Designing a minibinder against PurS

The target was PurS, a subunit of bacterial phosphoribosylformylglycinamidine synthase, an enzyme of purine synthesis. The site spanned helices, strands and loops, mixing hydrophobic patches with charged side chains.

Target sequence: MLKANVIVTLKKEVSDPRGLAVSQAIQSLGGGAHKVRVGKFFEIELDGMTREEARAQLEEMSHKLLSNPTIEDYRIEFVEGV

The starting design, a 90-residue helical minibinder: SILERLAEEFKEELEEEAEKLFEEFYEVAEEADEFAEFVIVWDFALDFILEQGDLSIKEAIELRDLFEEHQEDYIEVFREYLEEYLAERQ

This is the structural model for those sequences.
Amino acid sequence: MLKANVIVTLKKEVSDPRGLAVSQAIQSLGGGAHKVRVGKFFEIELDGMTREEARAQLEEMSHKLLSNPTIEDYRIEFVEGV
Amino acid sequence: SILERLAEEFKEELEEEAEKLFEEFYEVAEEADEFAEFVIVWDFALDFILEQGDLSIKEAIELRDLFEEHQEDYIEVFREYLEEYLAERQ
Repeated sequence: MLKANVIVTLKKEVSDPRGLAVSQAIQSLGGGAHKVRVGKFFEIELDGMTREEARAQLEEMSHKLLSNPTIEDYRIEFVEGV
Repeated sequence: SILERLAEEFKEELEEEAEKLFEEFYEVAEEADEFAEFVIVWDFALDFILEQGDLSIKEAIELRDLFEEHQEDYIEVFREYLEEYLAERQ
């Protein structure tokens, strides 16, 4: 069994409406003015395949489904000890 | 096709949720660039696709591609609400 993390973040030049909302909420709670950016984190388990096969599937899923390449970047990390 | 029906359901859900999404966009409007609308619509679109519990990965990708073909229509729903909201709040 293989386990991997897919981390999806907005490109640096793209405005983040979700991060802006969180920043304002934190400020309203007395937490100070902080710049916030929000991303997505996926834990994915893959069975019945090699690590090379898993990477190919994760690349396809990340590029074609889990991220929008126009506005986002993604990174794939296999979890150590699997 | 089932994918075309799901795309119409997404558009209906987007229209129903526009007020909530609009509140989030209003906070960005003073600092938004041309991609902020894509961020909002894309975030909602991905959630919709992932909530379809009976799609295969291949079908989910095809639905995402279909949404991308119609993304300008979805963004226009947003723009119409934003323009009306800003005009009323002068």

At the outset, the binder's second helix lay against target P17, L65 and I71 and formed salt bridges with R18 and K40, while its third helix met the region around target K64. All structures and binding outcomes here were computed, and none was measured. Each round mutated the running best, initially the starting design.

Round 1. I61N, in the binder's third helix, was predicted to weaken binding greatly. The isoleucine had rested against target K64, and the variant could not be placed reliably. A lysine has a long hydrocarbon stem, which a short, polar asparagine probably covers poorly. The mutation was dropped.

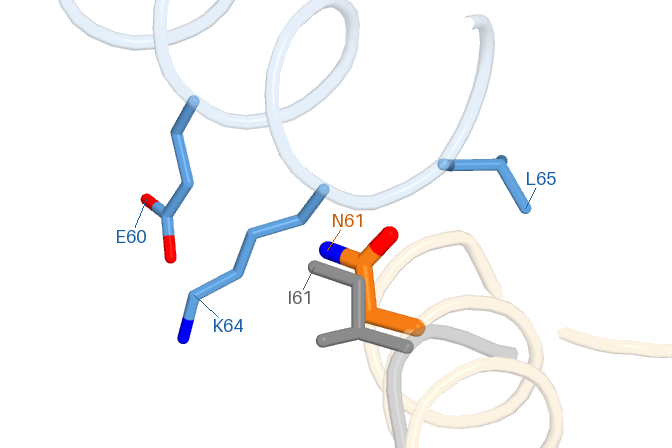
I61N, with the old side chain in gray, the new one in orange, and target E60, K64 and L65 in blue. These views use one predicted model apiece and draw its polar contacts as dashes; only those that persist from model to model count as bonds in the text.

Round 2. L46I with E68T gave a predicted loss. In the second helix, binder L46 had contacted target K40 and L65, while E68, in the third, only grazed target N68. No trustworthy binding pose emerged. Isoleucine branches closer to the backbone and may have fitted less well, but neither mutation was tested alone, and neither was kept.

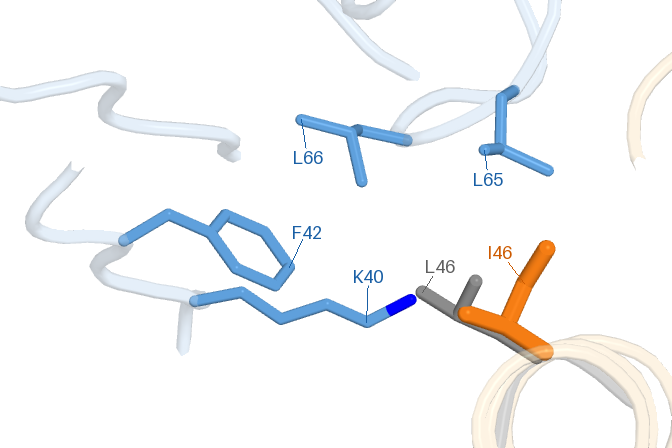
L46I beside target K40, F42, L65 and L66.

Round 3. V28I with R64K was predicted to be neutral. In a binder loop, isoleucine kept the valine's contacts with target P17 and L20 and added A21. In the third helix, lysine preserved the arginine's hydrogen bonds to the backbone of target H63, K64 and S67, and also reached L65. Either long, positive donor seemed able to serve there. The running best was unchanged.

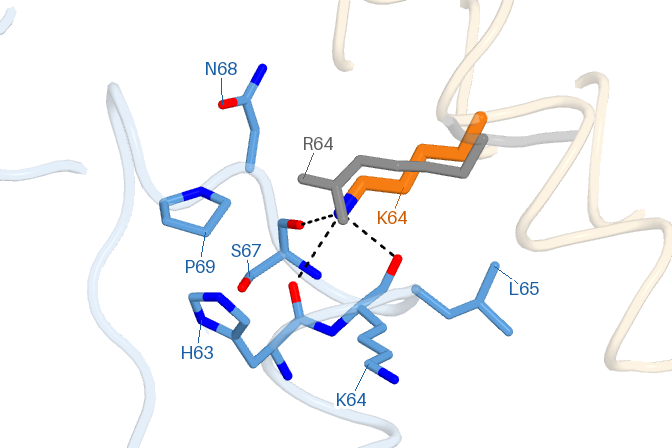
R64K with target H63, K64, L65, S67, N68 and P69.

Round 4. D33H and A60E together were expected to hurt. Binder loop residue D33 had hardly reached target E13 and S15, whereas A60, in the third helix, sat against target L65. The variant's placement was too uncertain to show which mutation mattered, and both were discarded.

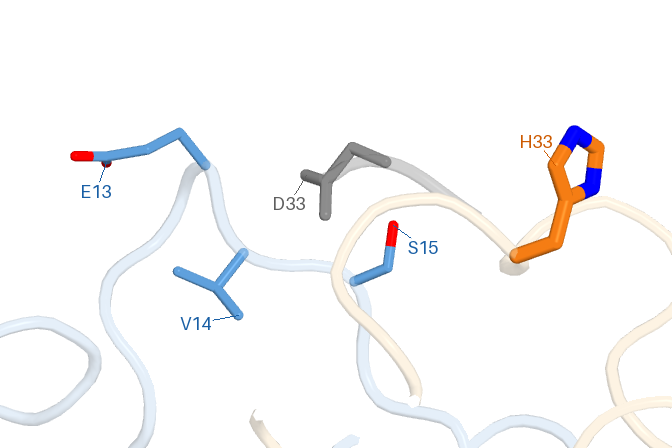
D33H near target E13, V14 and S15, with the variant laid onto the earlier design's pose.

Round 5. With F35S and W42N, both in the second helix, the modelled interface improved. The phenylalanine had contacted target V14, while serine only brushed S15. The tryptophan had lain against target S67, N68 and I71 and hydrogen-bonded to E72; asparagine kept N68 and I71 and hydrogen-bonded to N68 instead. Small polar groups may suit these target loops better than bulky rings, although the credit could not be divided. Despite binder D43 now lying near the like charge of target E72, this became the running best.

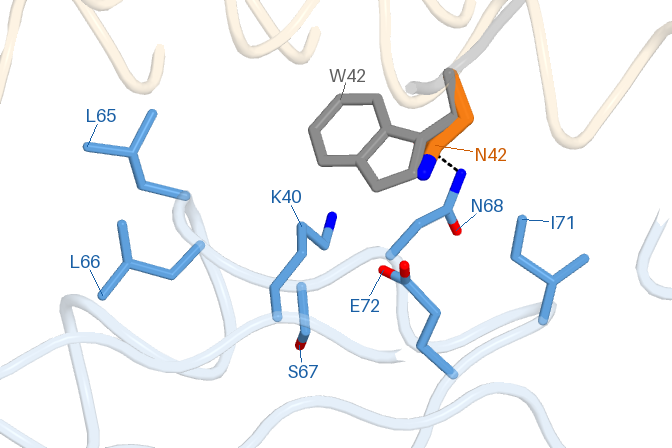
W42N among target K40, L65, L66, S67, N68, I71 and E72.

Round 6. I61H brought a large predicted loss and was dropped. Histidine still touched target K64 and added L65, so the contacts alone did not explain the result. Taken with the asparagine variant, it suggested that this binder position prefers an aliphatic side chain to a polar one.

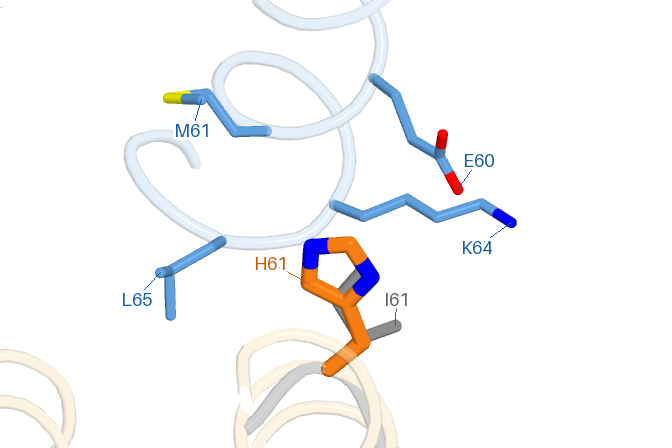
I61H beside target E60, M61, K64 and L65.

Round 7. F38Y with D43T was predicted to be strongly deleterious. In the second helix, binder F38 had leaned on target I71, and D43 had formed salt bridges with target R18 and K40. The variant had no dependable pose. Neutral threonine cannot replace those charge pairs, a plausible cause, though the tyrosine's hydroxyl may also have contributed. Neither was retained.

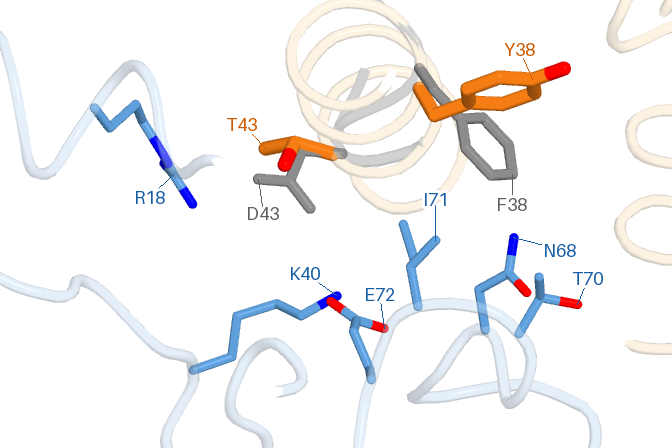
D43T and F38Y with target R18, K40, N68, T70, I71 and E72.

Round 8. A60K with Q71V was predicted to strengthen binding. Lysine contacted target L65, as alanine had, and binder position 71, further along the third helix, made no consistent target contact before or after. Elsewhere, binder E68 gained a hydrogen bond to target N68, and binder I57 lost contact with target M61. The helix may have settled differently, but the responsible mutation remained unknown. Both were carried forward.

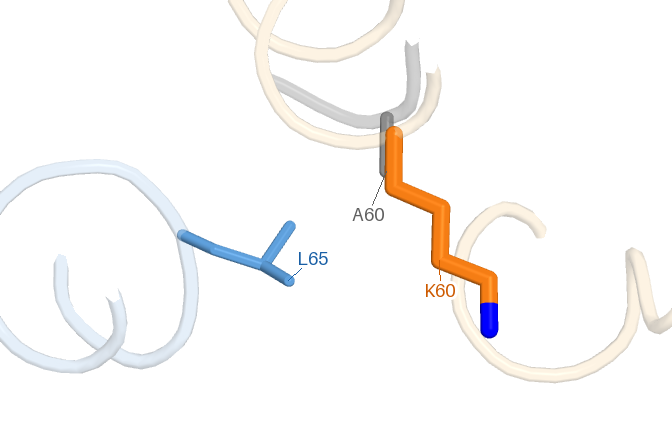
A60K next to target L65.

Round 9. D43Y and I61Q were expected to hurt badly. They removed the aspartate that paired with target R18 and K40 and the isoleucine that covered target K64, leaving no reliably modelled pose. Either could have been responsible, since both positions had figured in earlier large losses. The running best stood.

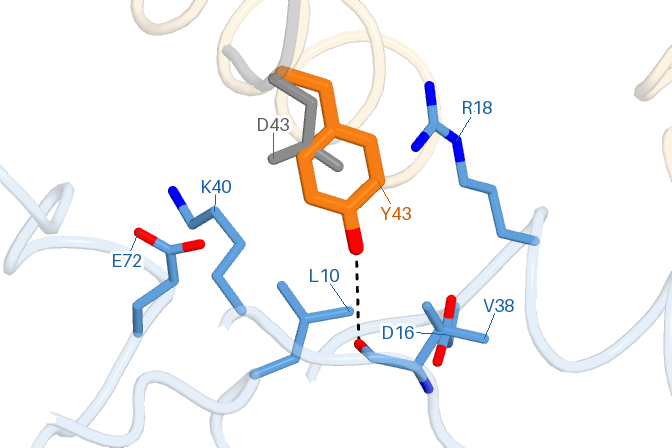
D43Y among target L10, D16, R18, V38, K40 and E72.

Round 10. With F38W alone, the modelled interface deteriorated. Tryptophan met target T70 and I71 just as phenylalanine had. Binder N42 gained a hydrogen bond to target E72, but binder L46 lost target L65. The larger ring may have nudged the second helix out of its seat, and phenylalanine stayed.

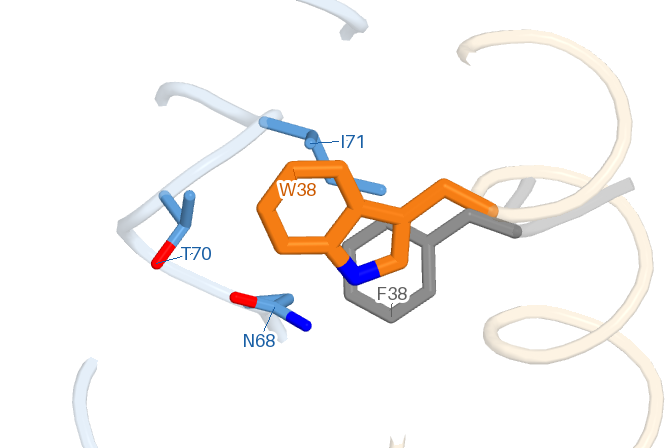
F38W against target N68, T70 and I71.

Round 11. S35E with L46M was predicted to weaken binding. Glutamate kept the hydrogen bond that serine by then made to the backbone of target S15, and added packing against V14 and S15. Methionine held target L65 and L66 but lost K40, while binder L50 gained target F42 and L65. Losing K40 may have outweighed the additions, or position 35 may favor a small residue. Both mutations were set aside.

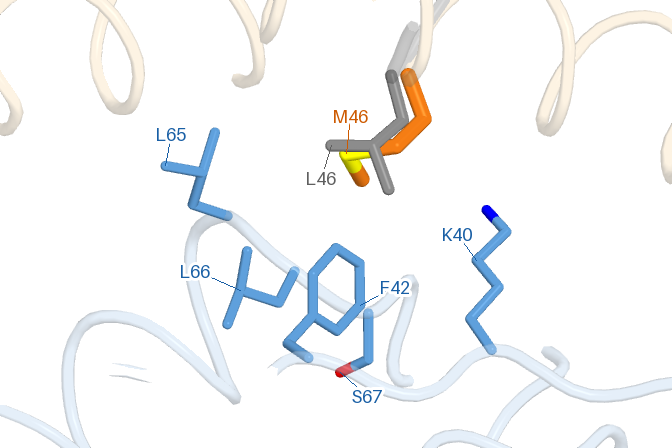
L46M with target K40, F42, L65, L66 and S67.

Round 12. L46W with L50M produced a large predicted loss. Tryptophan kept target K40 but traded L65 and L66 for F42, and methionine settled on target L65, which binder L50 had only skimmed. Binder D43 lost its salt bridge to target K40, and binder A36 lost target P17. Extra bulk plausibly displaced the second helix, and the pair was rejected.

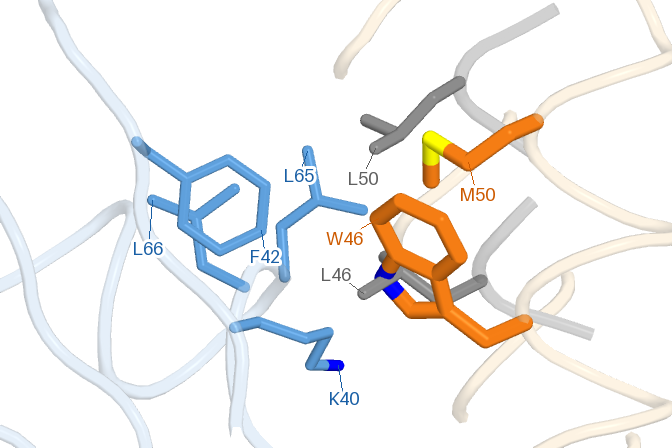
L46W and L50M beside target K40, F42, L65 and L66.

Round 13. With V28W and N42L, the modelled interface deteriorated sharply. The loop valine had contacted target L20 and Q24, whereas tryptophan reached only A21. Leucine kept the asparagine's contacts with target N68 and I71, but its side chain could not hydrogen-bond to N68. Either change could have been costly, and neither was kept.

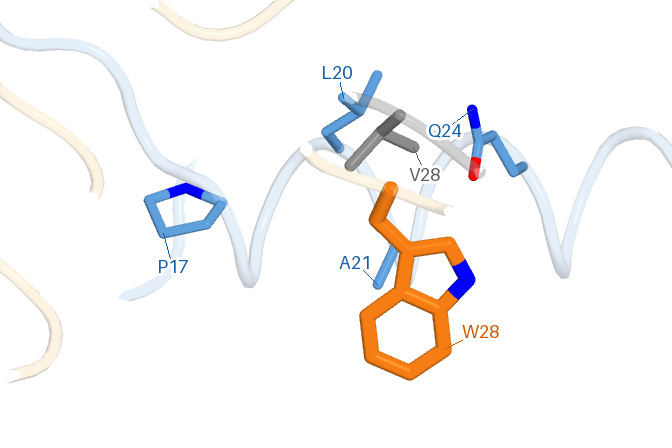
V28W near target P17, L20, A21 and Q24.

Round 14. A32L, in the binder loop before the second helix, was expected to help. Alanine had scarcely reached target S15 and L20, while leucine rested on P17, whose ring offers a nonpolar surface. Binder E24 also gained a salt bridge to target R18, and binder E27 a contact with target Q24. Better packing on the proline may have steadied this whole stretch. The variant became the running best.

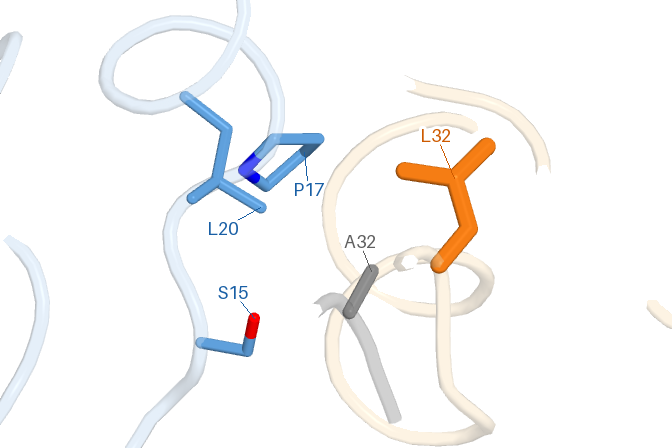
A32L with target S15, P17 and L20.

Round 15. L21I with E27S left predicted binding about the same. Binder position 21, in the first helix, had no lasting target contact with either side chain. Serine only grazed target A21 and Q24, where glutamate had lain against Q24, and binder V28 lost Q24 too. Those contacts therefore seemed dispensable. The running best remained in place.

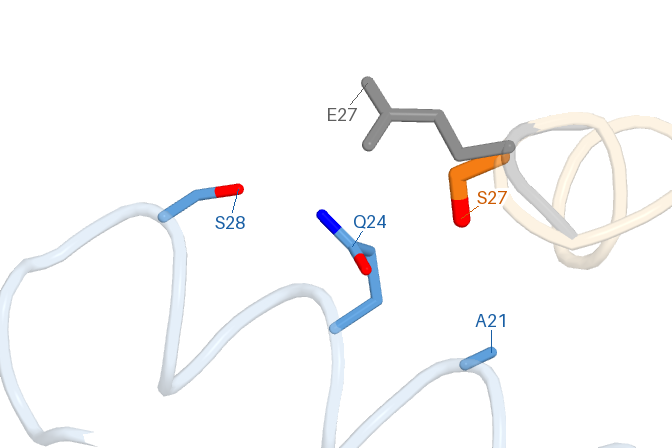
E27S near target A21, Q24 and S28.

Round 16. F38E with I40F was predicted to be severely deleterious. Glutamate kept target I71 but lost T70, putting a charge where a ring had covered a hydrophobic side chain. At position 40, phenylalanine touched target P17 as isoleucine had. Binder E24 lost its salt bridge to target R18, and binder F25 moved from target P17 to A21. Both mutations were discarded.

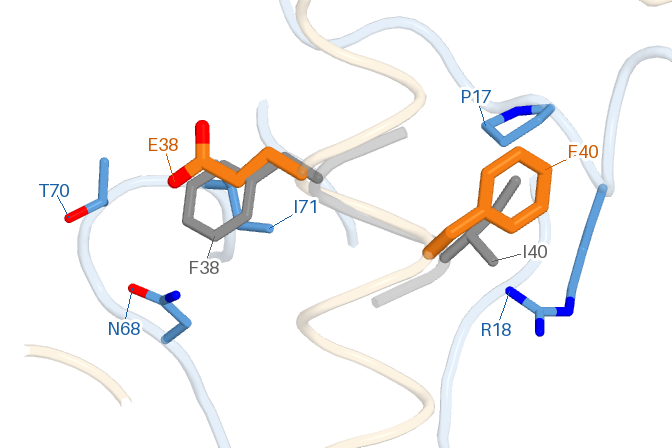
F38E and I40F with target P17, R18, N68, T70 and I71.

Round 17. I40F alone gave a predicted loss, milder than the pair's. The ring kept target P17 and added R18, but binder E24, F25 and E27 lost their respective contacts with target R18, P17 and Q24. It probably crowded the binder's first helix and loop, and the comparison suggested that F38E had done further harm of its own. Isoleucine stayed.

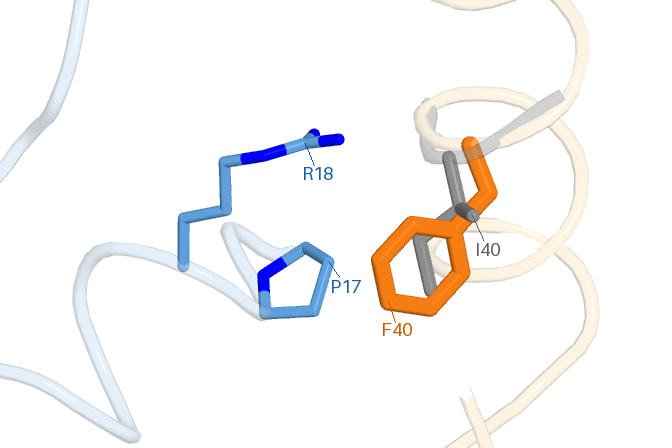
I40F against target P17 and R18.

The best design overall came from round 14. It carried A32L, F35S, W42N, A60K and Q71V, and showed a large predicted gain over the start, with a confidently modelled interface.

Final sequence: SILERLAEEFKEELEEEAEKLFEEFYEVAEELDESAEFVIVNDFALDFILEQGDLSIKEKIELRDLFEEHVEDYIEVFREYLEEYLAERQ

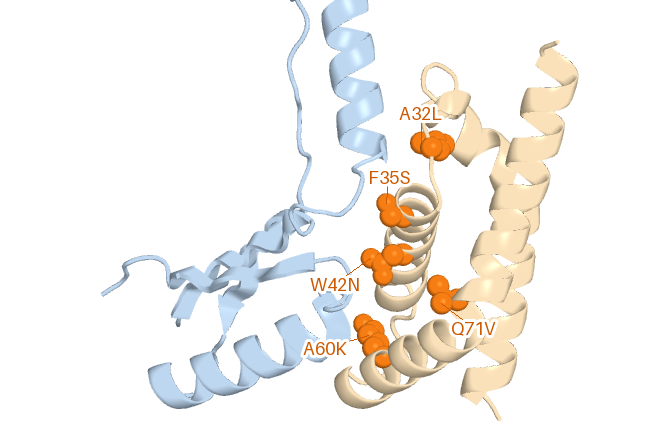
The whole final complex, with the target in pale blue, the binder in pale orange, and side chains that differ from the start as orange spheres.

So what did this target want from a binder? The predictions favored a hydrophobic cluster around target P17, supplied by binder F25, L32, A36, V39 and I40, with leucine preferred to alanine at 32 and isoleucine to phenylalanine at 40. Along the second helix, they favored phenylalanine at 38 against target T70 and I71, aspartate at 43 pairing with target R18 and K40, and leucine at 46 against target K40 and L65, although 43 and 46 were only ever mutated alongside other positions. Small polar residues at 35 and 42, hydrogen-bonding to target S15 and N68, were favored as a pair.

On the third helix, the predictions favored aliphatic I61 against target K64, and K60 and V71 together, while arginine or lysine at binder position 64 could hydrogen-bond to the target backbone. They argued against polar residues at 61, against losing the charge at 43, and against larger rings at 38 and 40. Tryptophan at 28 or 46 also accompanied large predicted losses. Across this site, a side chain's fit appeared to matter more than its size.